The target was an ester cyclase from Actinomycetes.

Target sequence: MRRTETEAFYRHYLATCNAHAFDRLNSFVVEDVEVNDAPQGLATYVAGLRGVVQAFPDYHWHLTDLIIDADRLAARLIDTGTHQSDFLGVPPTGRAVRIQEFAVYHLREGRIAQVWVTADNMTLLDQLR

Starting minibinder sequence: SLLERYSRVPPDAKQVRYQKVGKNTVLYFSDGRSIIIPPDTPRDEVLDLLKEIVKRDGNLFFG

Backbone model:
């Protein structure tokens, strides 16, 4: 896949995530997706994203940097949201969160097959205190 | 305490999922263990638990 096609694919994936249209993720992510070297599968992948946006209904992944090398891409994201519903047993606080996230993706046949991701979960939890 | 129950989770548990079961929040770990968080648990206690999970298991995927 050409570099410009890979960038267009990722921006379309991210726009789909930012629309919270997770029922469409099978167009972007393989059924047997792995995350952080663990077999996760698409259903679990989607459930995780739904859990985040259920707690933060305005959650937004803002792309700030993108590096593409053939079938791999690395993204630097700034995530924002407002804590409006229960999150992992934490009752809604109404607080805004803003964290940095890094993800590396490996594409297989034009879809995301592996993700290595780290989000600043410590800062997020501190912002809810 | 929630931290004591969590301390029995192996350090290499890589995934944490959660689910509401009645009014409780249940955290499920990849090794099959679970922790029940009652609805009246103080917010700071839940946050301290979640921070310890992140510290031990890295940037776990929440949800």
């Amino acid at each position: 896949m050409r570099r410009t096609e890979t960038e267009a694919f990722y921006r379309h994936y991210l726009a789909t995530c930012n629309a919270h249209a997770f029922d469409r993720l099978n167009s972007f992510v393989v059924e047997d997706v792995e995350v952080n070297d663990a077999p996760q599968g698409l259903a679990t992948y989607v459930a995780g994203l739904r859990g985040v946006v259920q707690a933060f209904p305005d959650y937004h992944w803002h792309l700030t940097d993108l590096i593409i090398d053939a079938d791999r891409l690395a993204a630097r994201l700034i995530d924002t949201g407002t804590h409006q519903s229960d999150f992992l047993g934490v009752p809604p606080t109404g607080r805004a969160v803003r964290i940095q996230e890094f993800a590396v993706y490996h594409l297989r046949e034009g879809r995301i097959a592996q993700v290595w991701v780290t989000a600043d979960n410590m800062t997020l939890l501190d912002q809810l205190r | 305490s929630l931290l004591e129950r969590y301390s029995r989770v192996p350090p290499d548990a890589k995934q944490v999922r959660y689910q509401k079961v009645g009014k409780n929040t249940v955290l499920y770990f990849s090794d099959g263990r679970s922790i029940i968080i009652p609805p009246d648990t103080p917010r700071d206690e839940v946050l301290d638990l979640l921070k310890e999970i992140v510290k031990r298991d890295g940037n776990l995927f929440f949800g």

All structures and binding outcomes described here were computed, and none was measured.

The first mutant carried the binder replacements K20G and K55L. Relative to the parent, meaning the best design so far, its predicted affinity was essentially unchanged. G20 gave up a salt bridge to the target's D86, while L55 lay against the target's M122 as the lysine had. The bridge seemed dispensable, although new packing by the binder's L27 and F61 may have offset its loss. Neither replacement was kept.

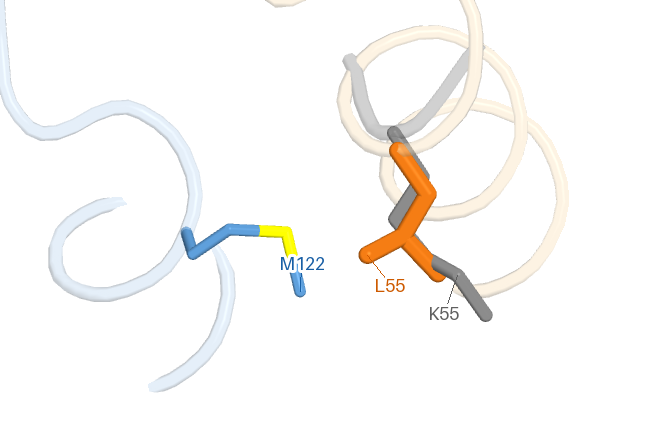
K55L beside the target's M122, with the old side chain in gray, the new one in orange and the target in blue. Dashes in these pictures mark polar contacts in a single prediction; the discussion ignores those that don't recur across predictions.

In the L47P and F62I mutant, predicted binding was far weaker than in the parent. L47 had rested on the target's V90, L125, L128 and R129, and F62 on its F87, L88 and N121. The mutant could not be placed reliably on the target. Proline may have distorted the binder's second helix, and isoleucine may have been a poor substitute for the broad aromatic ring.

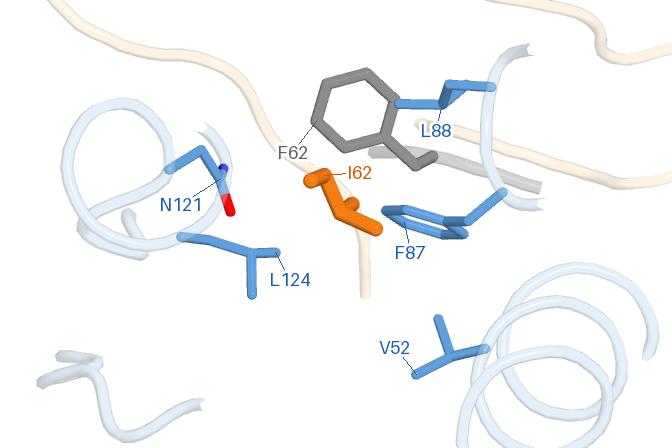
F62I with the target's V52, F87, L88, N121 and L124.

Between the parent and a mutant with K20N, I37K, D44Q and F62S, the better predicted binder was the parent, by far. No dependable complex emerged. The replacements removed the charges that had paired with the target's D86 and R129, put a lysine near its hydrophobic L88, and took away the ring that had covered its F87 and L88. Any of these could have contributed.

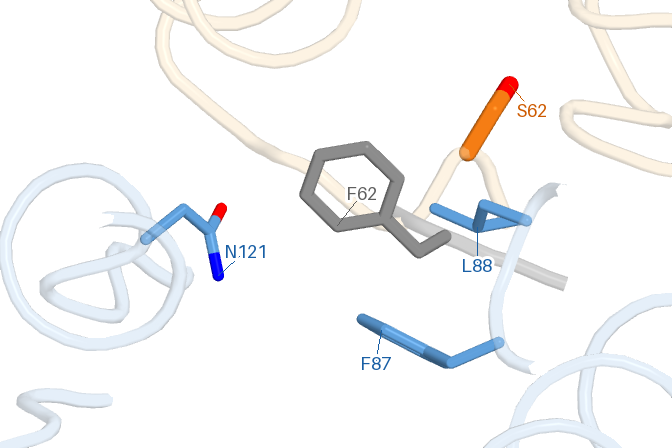
F62S with the target's F87, L88 and N121, the mutant overlaid on the parent's pose.

With K20T, I37R, R43P and K51M, binding was expected to be far poorer, and again the binder's placement was uncertain. Methionine could not reproduce the salt bridge from K51 to the target's D126, and proline removed the long side chain that had lain on the target's V90 and T93. As in the previous mutant, binder position 37 acquired a charge near a nonpolar surface, a possible shared liability.

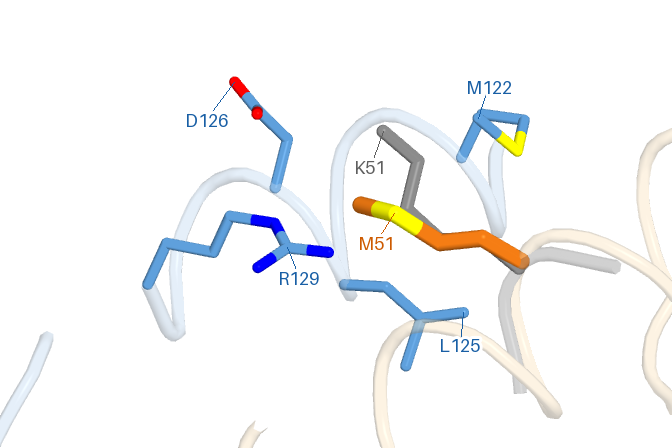
K51M with the target's M122, L125, D126 and R129.

Next came Q15I with N59Y, which raised predicted affinity above the parent's. Neither new side chain offered a clear explanation: I15 had no lasting contact, and Y59 lost a hydrogen bond to the target's T118 and only grazed its N36 and N121. The benefit may have come from neighboring binder residues, since L60 gained packing on the target's L125, and F61 on its V52 and F87. This mutant became the parent.

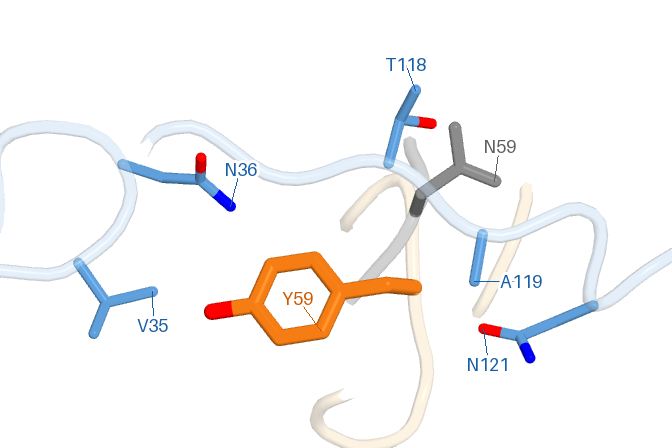
N59Y with the target's V35, N36, T118, A119 and N121.

In the mutant combining K20R, S34K, K51R and the reversion Y59N, modelled binding was stronger than in the parent. R20 and R51 preserved the salt bridges to the target's D86 and D126, and K34 made no stable contact. The restored N59 now hydrogen-bonded to the target's backbone at V117 and A119, a role well suited to a small amide. The binder's Y18 also gained packing on the target's G51 and F87 and a hydrogen bond to its D86 backbone. All four replacements were carried forward, their separate effects unknown.

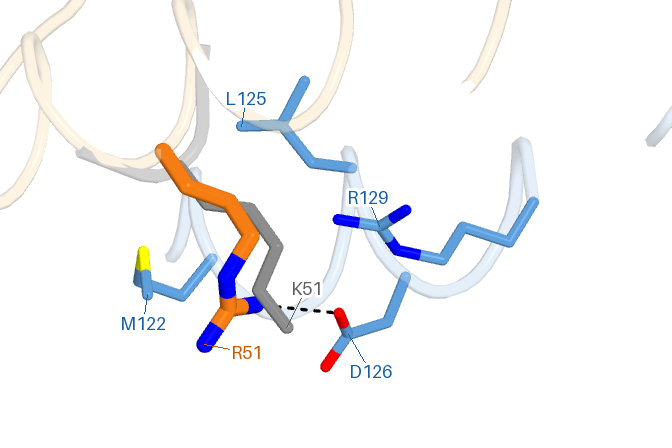
K51R with the target's M122, L125, D126 and R129.

Of the new parent and a mutant with R17P, R43H, R51K and L60M, the parent was predicted to bind far better. L60 had nestled against the target's F87, L88 and N121, with a backbone hydrogen bond to N121, whereas M60 kept only L88. H43 traded the target's V90 and T93 for P91, while K51 retained the bridge to its D126. P17 reached the target's T44, but proline may have disturbed the binder's first strand, as the adjacent Y18 lost its hold on the target's G51 and F87.

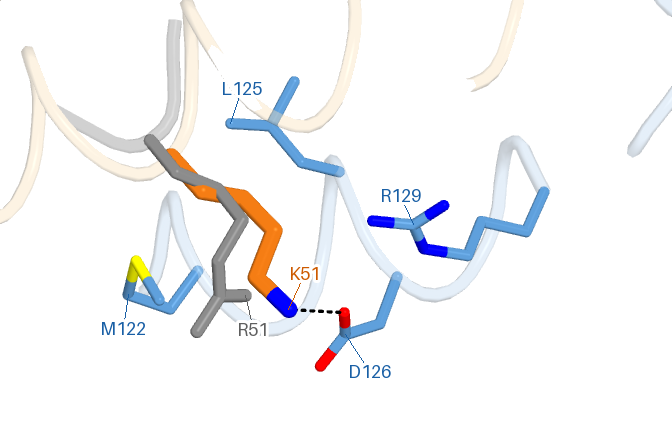
R51K with the target's M122, L125, D126 and R129.

When R17S, D44L, V54I and F61L were made, predicted binding was poorer. F61 had spanned the target's G48, V52, F87 and L88, but the smaller leucine merely brushed G48. L44 touched the target's R129 without the former salt bridge, S17 had no lasting contact, and the binder's Y18 lost hydrogen bonds. I54 added packing on the target's L125, apparently too little to compensate.

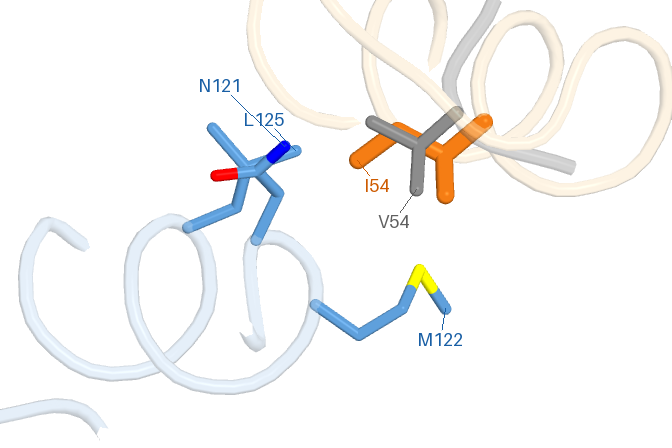
V54I with the target's N121, M122 and L125.

Another mutant combined K14F, V46Q, R51N and F62V. Its computed affinity fell far below the parent's. N51 stayed on the target's M122 but lost the salt bridge to D126. Q46 hydrogen-bonded to the target's backbone at G89 and V90, perhaps at the cost of burying a polar group where valine had fitted. F14 found no steady partner, and binder position 62, by now peripheral, made only glancing contacts with either side chain.

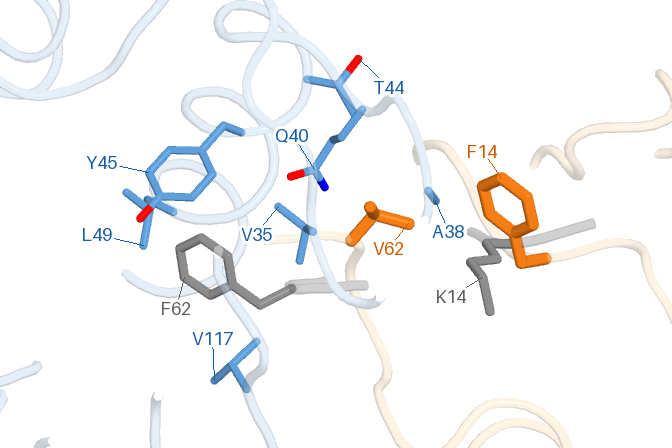
F62V and K14F with the target's V35, A38, Q40, T44, Y45, L49 and V117.

In the Y6L and K14Y mutant, predicted binding was stronger than in the parent. Y14 settled on the target's A38, where lysine had made no lasting contact, and the binder's I15, F61 and F62 gained packing on the target's L88, G51 and V35, respectively. A ring against alanine's methyl group was a plausible benefit, though the earlier F14 had not made that contact. Binder position 6 had no steady contact before or after, so any contribution from it went unexplained. Both replacements were kept.

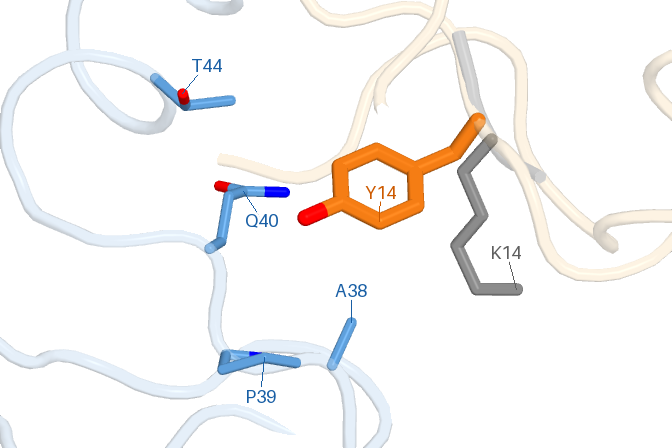
K14Y with the target's A38, P39, Q40 and T44.

Between this parent and a mutant with L27M and R43N, the predictions strongly favored the parent. R43 had lain along the target's V90 and R129 and hydrogen-bonded to its L128 backbone, whereas the shorter asparagine hardly reached the surface. M27 only skimmed the target's L88, which leucine had packed against. The binder's Y14, I15 and V16 also lost contacts while F61 gained others, suggesting a wider shift.

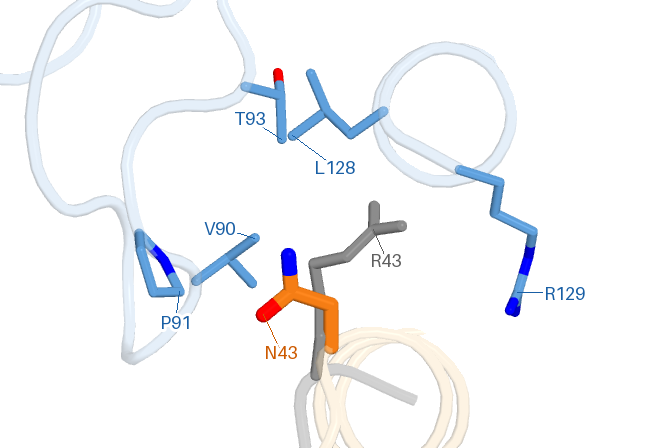
R43N with the target's V90, P91, T93, L128 and R129.

With Y14K, I15L, R43P and G63H, binding was expected to be poorer. H63 reached new ground on the target's W61, E101 and V117. However, K14 and L15 let go of the target's A38 and L88, and P43 exchanged the arginine's contacts for packing on the target's P91. The gain at the binder's tail apparently did not cover these losses.

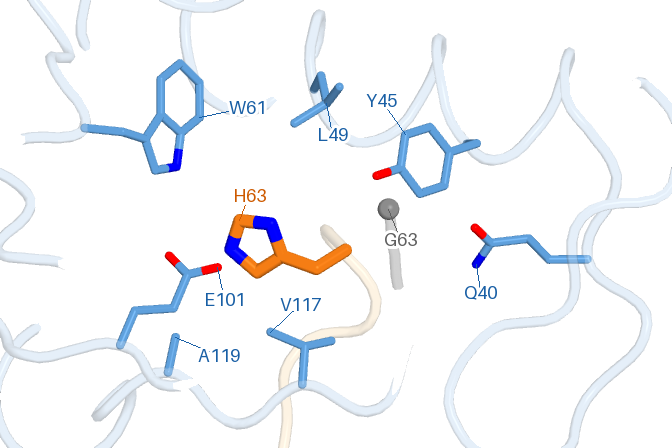
G63H with the target's Q40, Y45, L49, W61, E101, V117 and A119.

The following mutant paired T25S with K55F, and its predicted affinity was sharply lowered. T25 had hydrogen-bonded to the target's D86 and fitted against its L88 and G89. Serine, which keeps the hydroxyl but lacks the methyl group, made only faint contact, and the binder's Y18 lost its contacts with the target's G51 while gaining hydrogen bonds to D86 and G89. F55 lay on the target's M122 just as lysine had. This pointed toward T25S, although it was not tested alone.

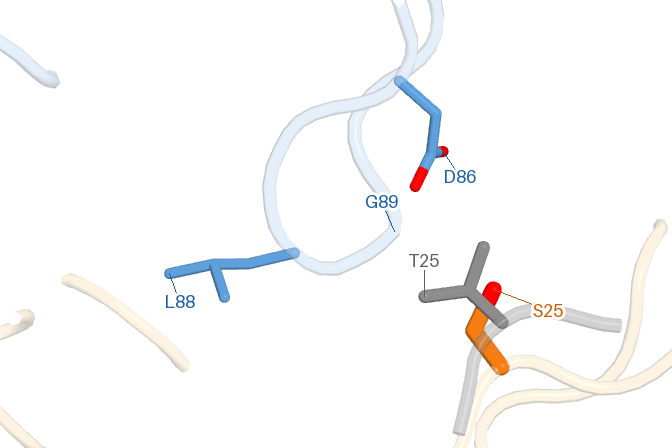
T25S with the target's D86, L88 and G89.

In the mutant with V46W, L47E, F61T and F62S, modelled binding was far weaker than in the parent. E47 formed a salt bridge with the target's R129 but gave up leucine's packing on V90 and L125, and the bulky W46 moved from the target's V90 toward L88. The binder's tail relocated, with T61 hydrogen-bonding to the target's Y59, W61 and N121, and S62 touching its V117. New polar bonds seemed a poor exchange for hydrophobic burial, perhaps because polar groups must shed water to form them.

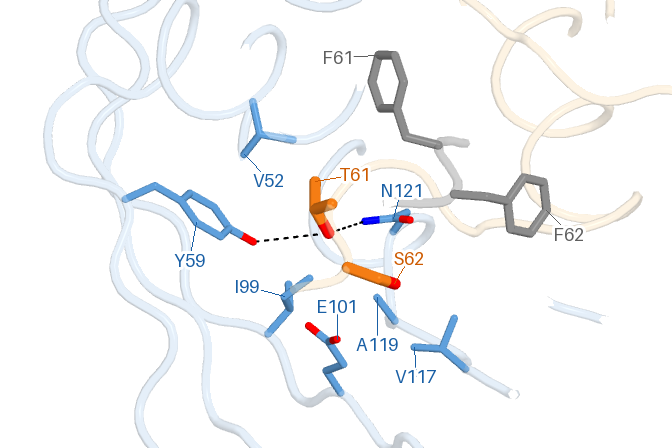
F61T and F62S with the target's V52, Y59, I99, E101, V117, A119 and N121, the parent overlaid on the mutant's pose.

Of the parent and a mutant with V46M and G63M, the parent was by far the better predicted binder. M46 kept contact with the target's G89 but lost V90, and M63 found no stable partner. The binder's T25 also came off the target's L88. A compact valine may have suited this target loop better than a long chain, though these modest changes did not fully explain so large a drop.

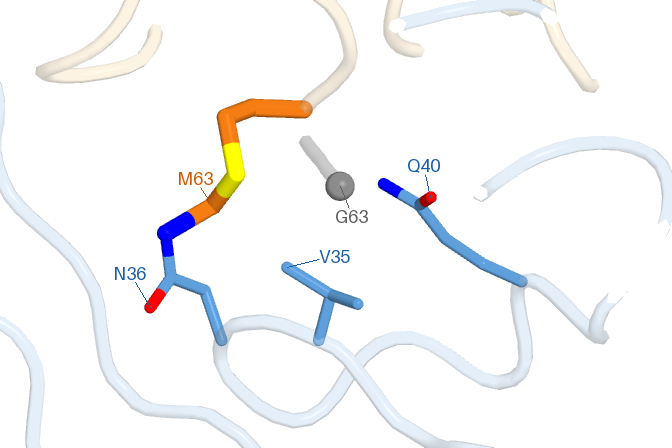
G63M with the target's V35, N36 and Q40, the parent overlaid on the mutant's pose.

When R20T and R51K were made, predicted binding was comparable to the parent's. R20 no longer held the target steadily in this parent, and neither did threonine. K51 reproduced the arginine's packing on the target's M122 and L125 and its salt bridge to D126. Either long, positive side chain therefore appeared adequate, suggesting that R51K was not the main cause of the earlier loss alongside R17P, R43H and L60M. The parent was retained.

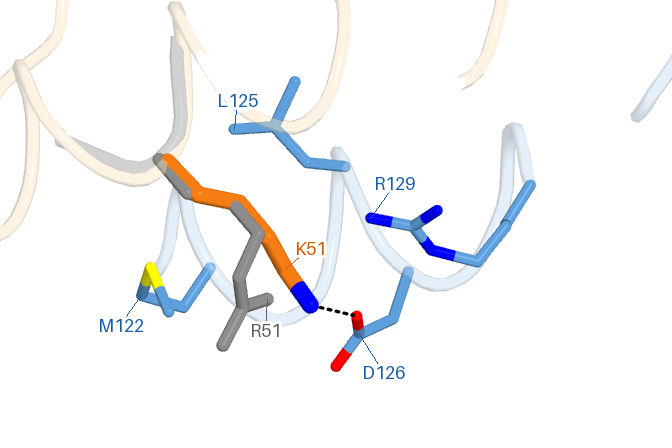
R51K beside the target's M122, L125, D126 and R129.

Y14K was then combined with R43K, which lowered predicted affinity. K43 preserved the packing on the target's V90 and R129 and the hydrogen bond to its L128 backbone. K14 lost the target's A38, and the binder's I15 and V16 lost the target's L88 and T44. Y14K thus seemed the likelier cause, consistent with tyrosine helping to seat this stretch of the binder.

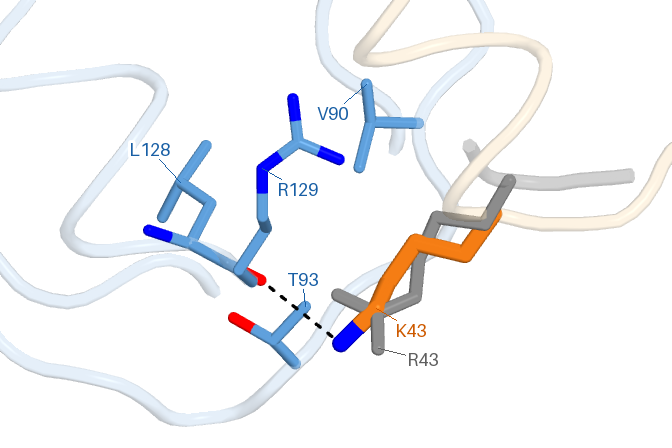
R43K with the target's V90, T93, L128 and R129.

In the T25V and L60F mutant, computed binding was far weaker than in the parent. Valine matched threonine's packing on the target's L88 and G89 but had no hydroxyl to offer D86. L60 had fitted among the target's F87, L88, N121 and L125, whereas F60 touched only L88, perhaps because the rigid ring could not enter the same space. Either replacement could have driven the loss.

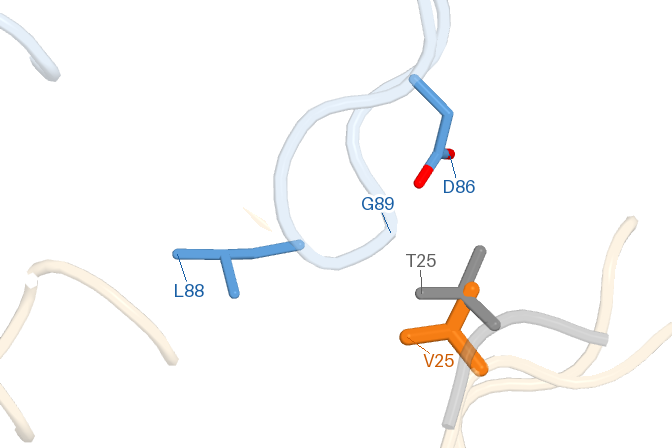
T25V with the target's D86, L88 and G89.

The best design overall was the parent established by Y6L and K14Y, which also carried Q15I, K20R, S34K and K51R. It was predicted to bind far better than the starting design, with a confidently modelled interface.

Final sequence: SLLERLSRVPPDAYIVRYQRVGKNTVLYFSDGRKIIIPPDTPRDEVLDLLREIVKRDGNLFFG

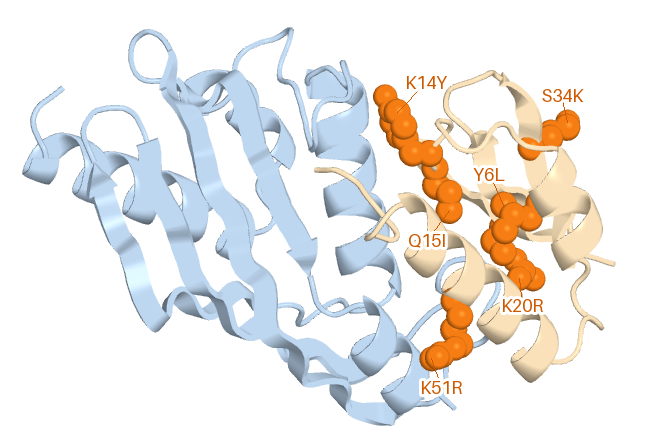
The final complex, with the target in pale blue, the binder in pale orange and the side chains that differ from the start as orange spheres.

Overall, the predictions favored close hydrophobic coverage of the target's F87 to V90 loop and its helix around M122 and L125. On the binder, this meant a compact valine at 46, leucines at 27, 47 and 60, and an aromatic ring at 61, supported by I37, L50 and V54. Y14, I15 and V16 extended the surface, while Y18, never replaced, combined ring packing with hydrogen bonds to the target's G51, Q54 and D86.

Around that core, the favored binder had threonine at 25 for the target's D86, asparagine at 59 for its backbone, and arginine or lysine at 51 for its D126. The binder's D44 and D48 paired with the target's R129, and a long basic side chain at 43 reached the target's L128 backbone. Binder position 20 was tolerant.

The predictions disfavored mutants that put proline in the binder's first strand or second helix, a positive charge at 37, larger residues at 46, methionine or phenylalanine at 60, or smaller residues at 61 and 62. New contacts at the binder's tip did not rescue mutants that lost established packing. Because every mutant carried several replacements, these preferences for individual positions remained inferences.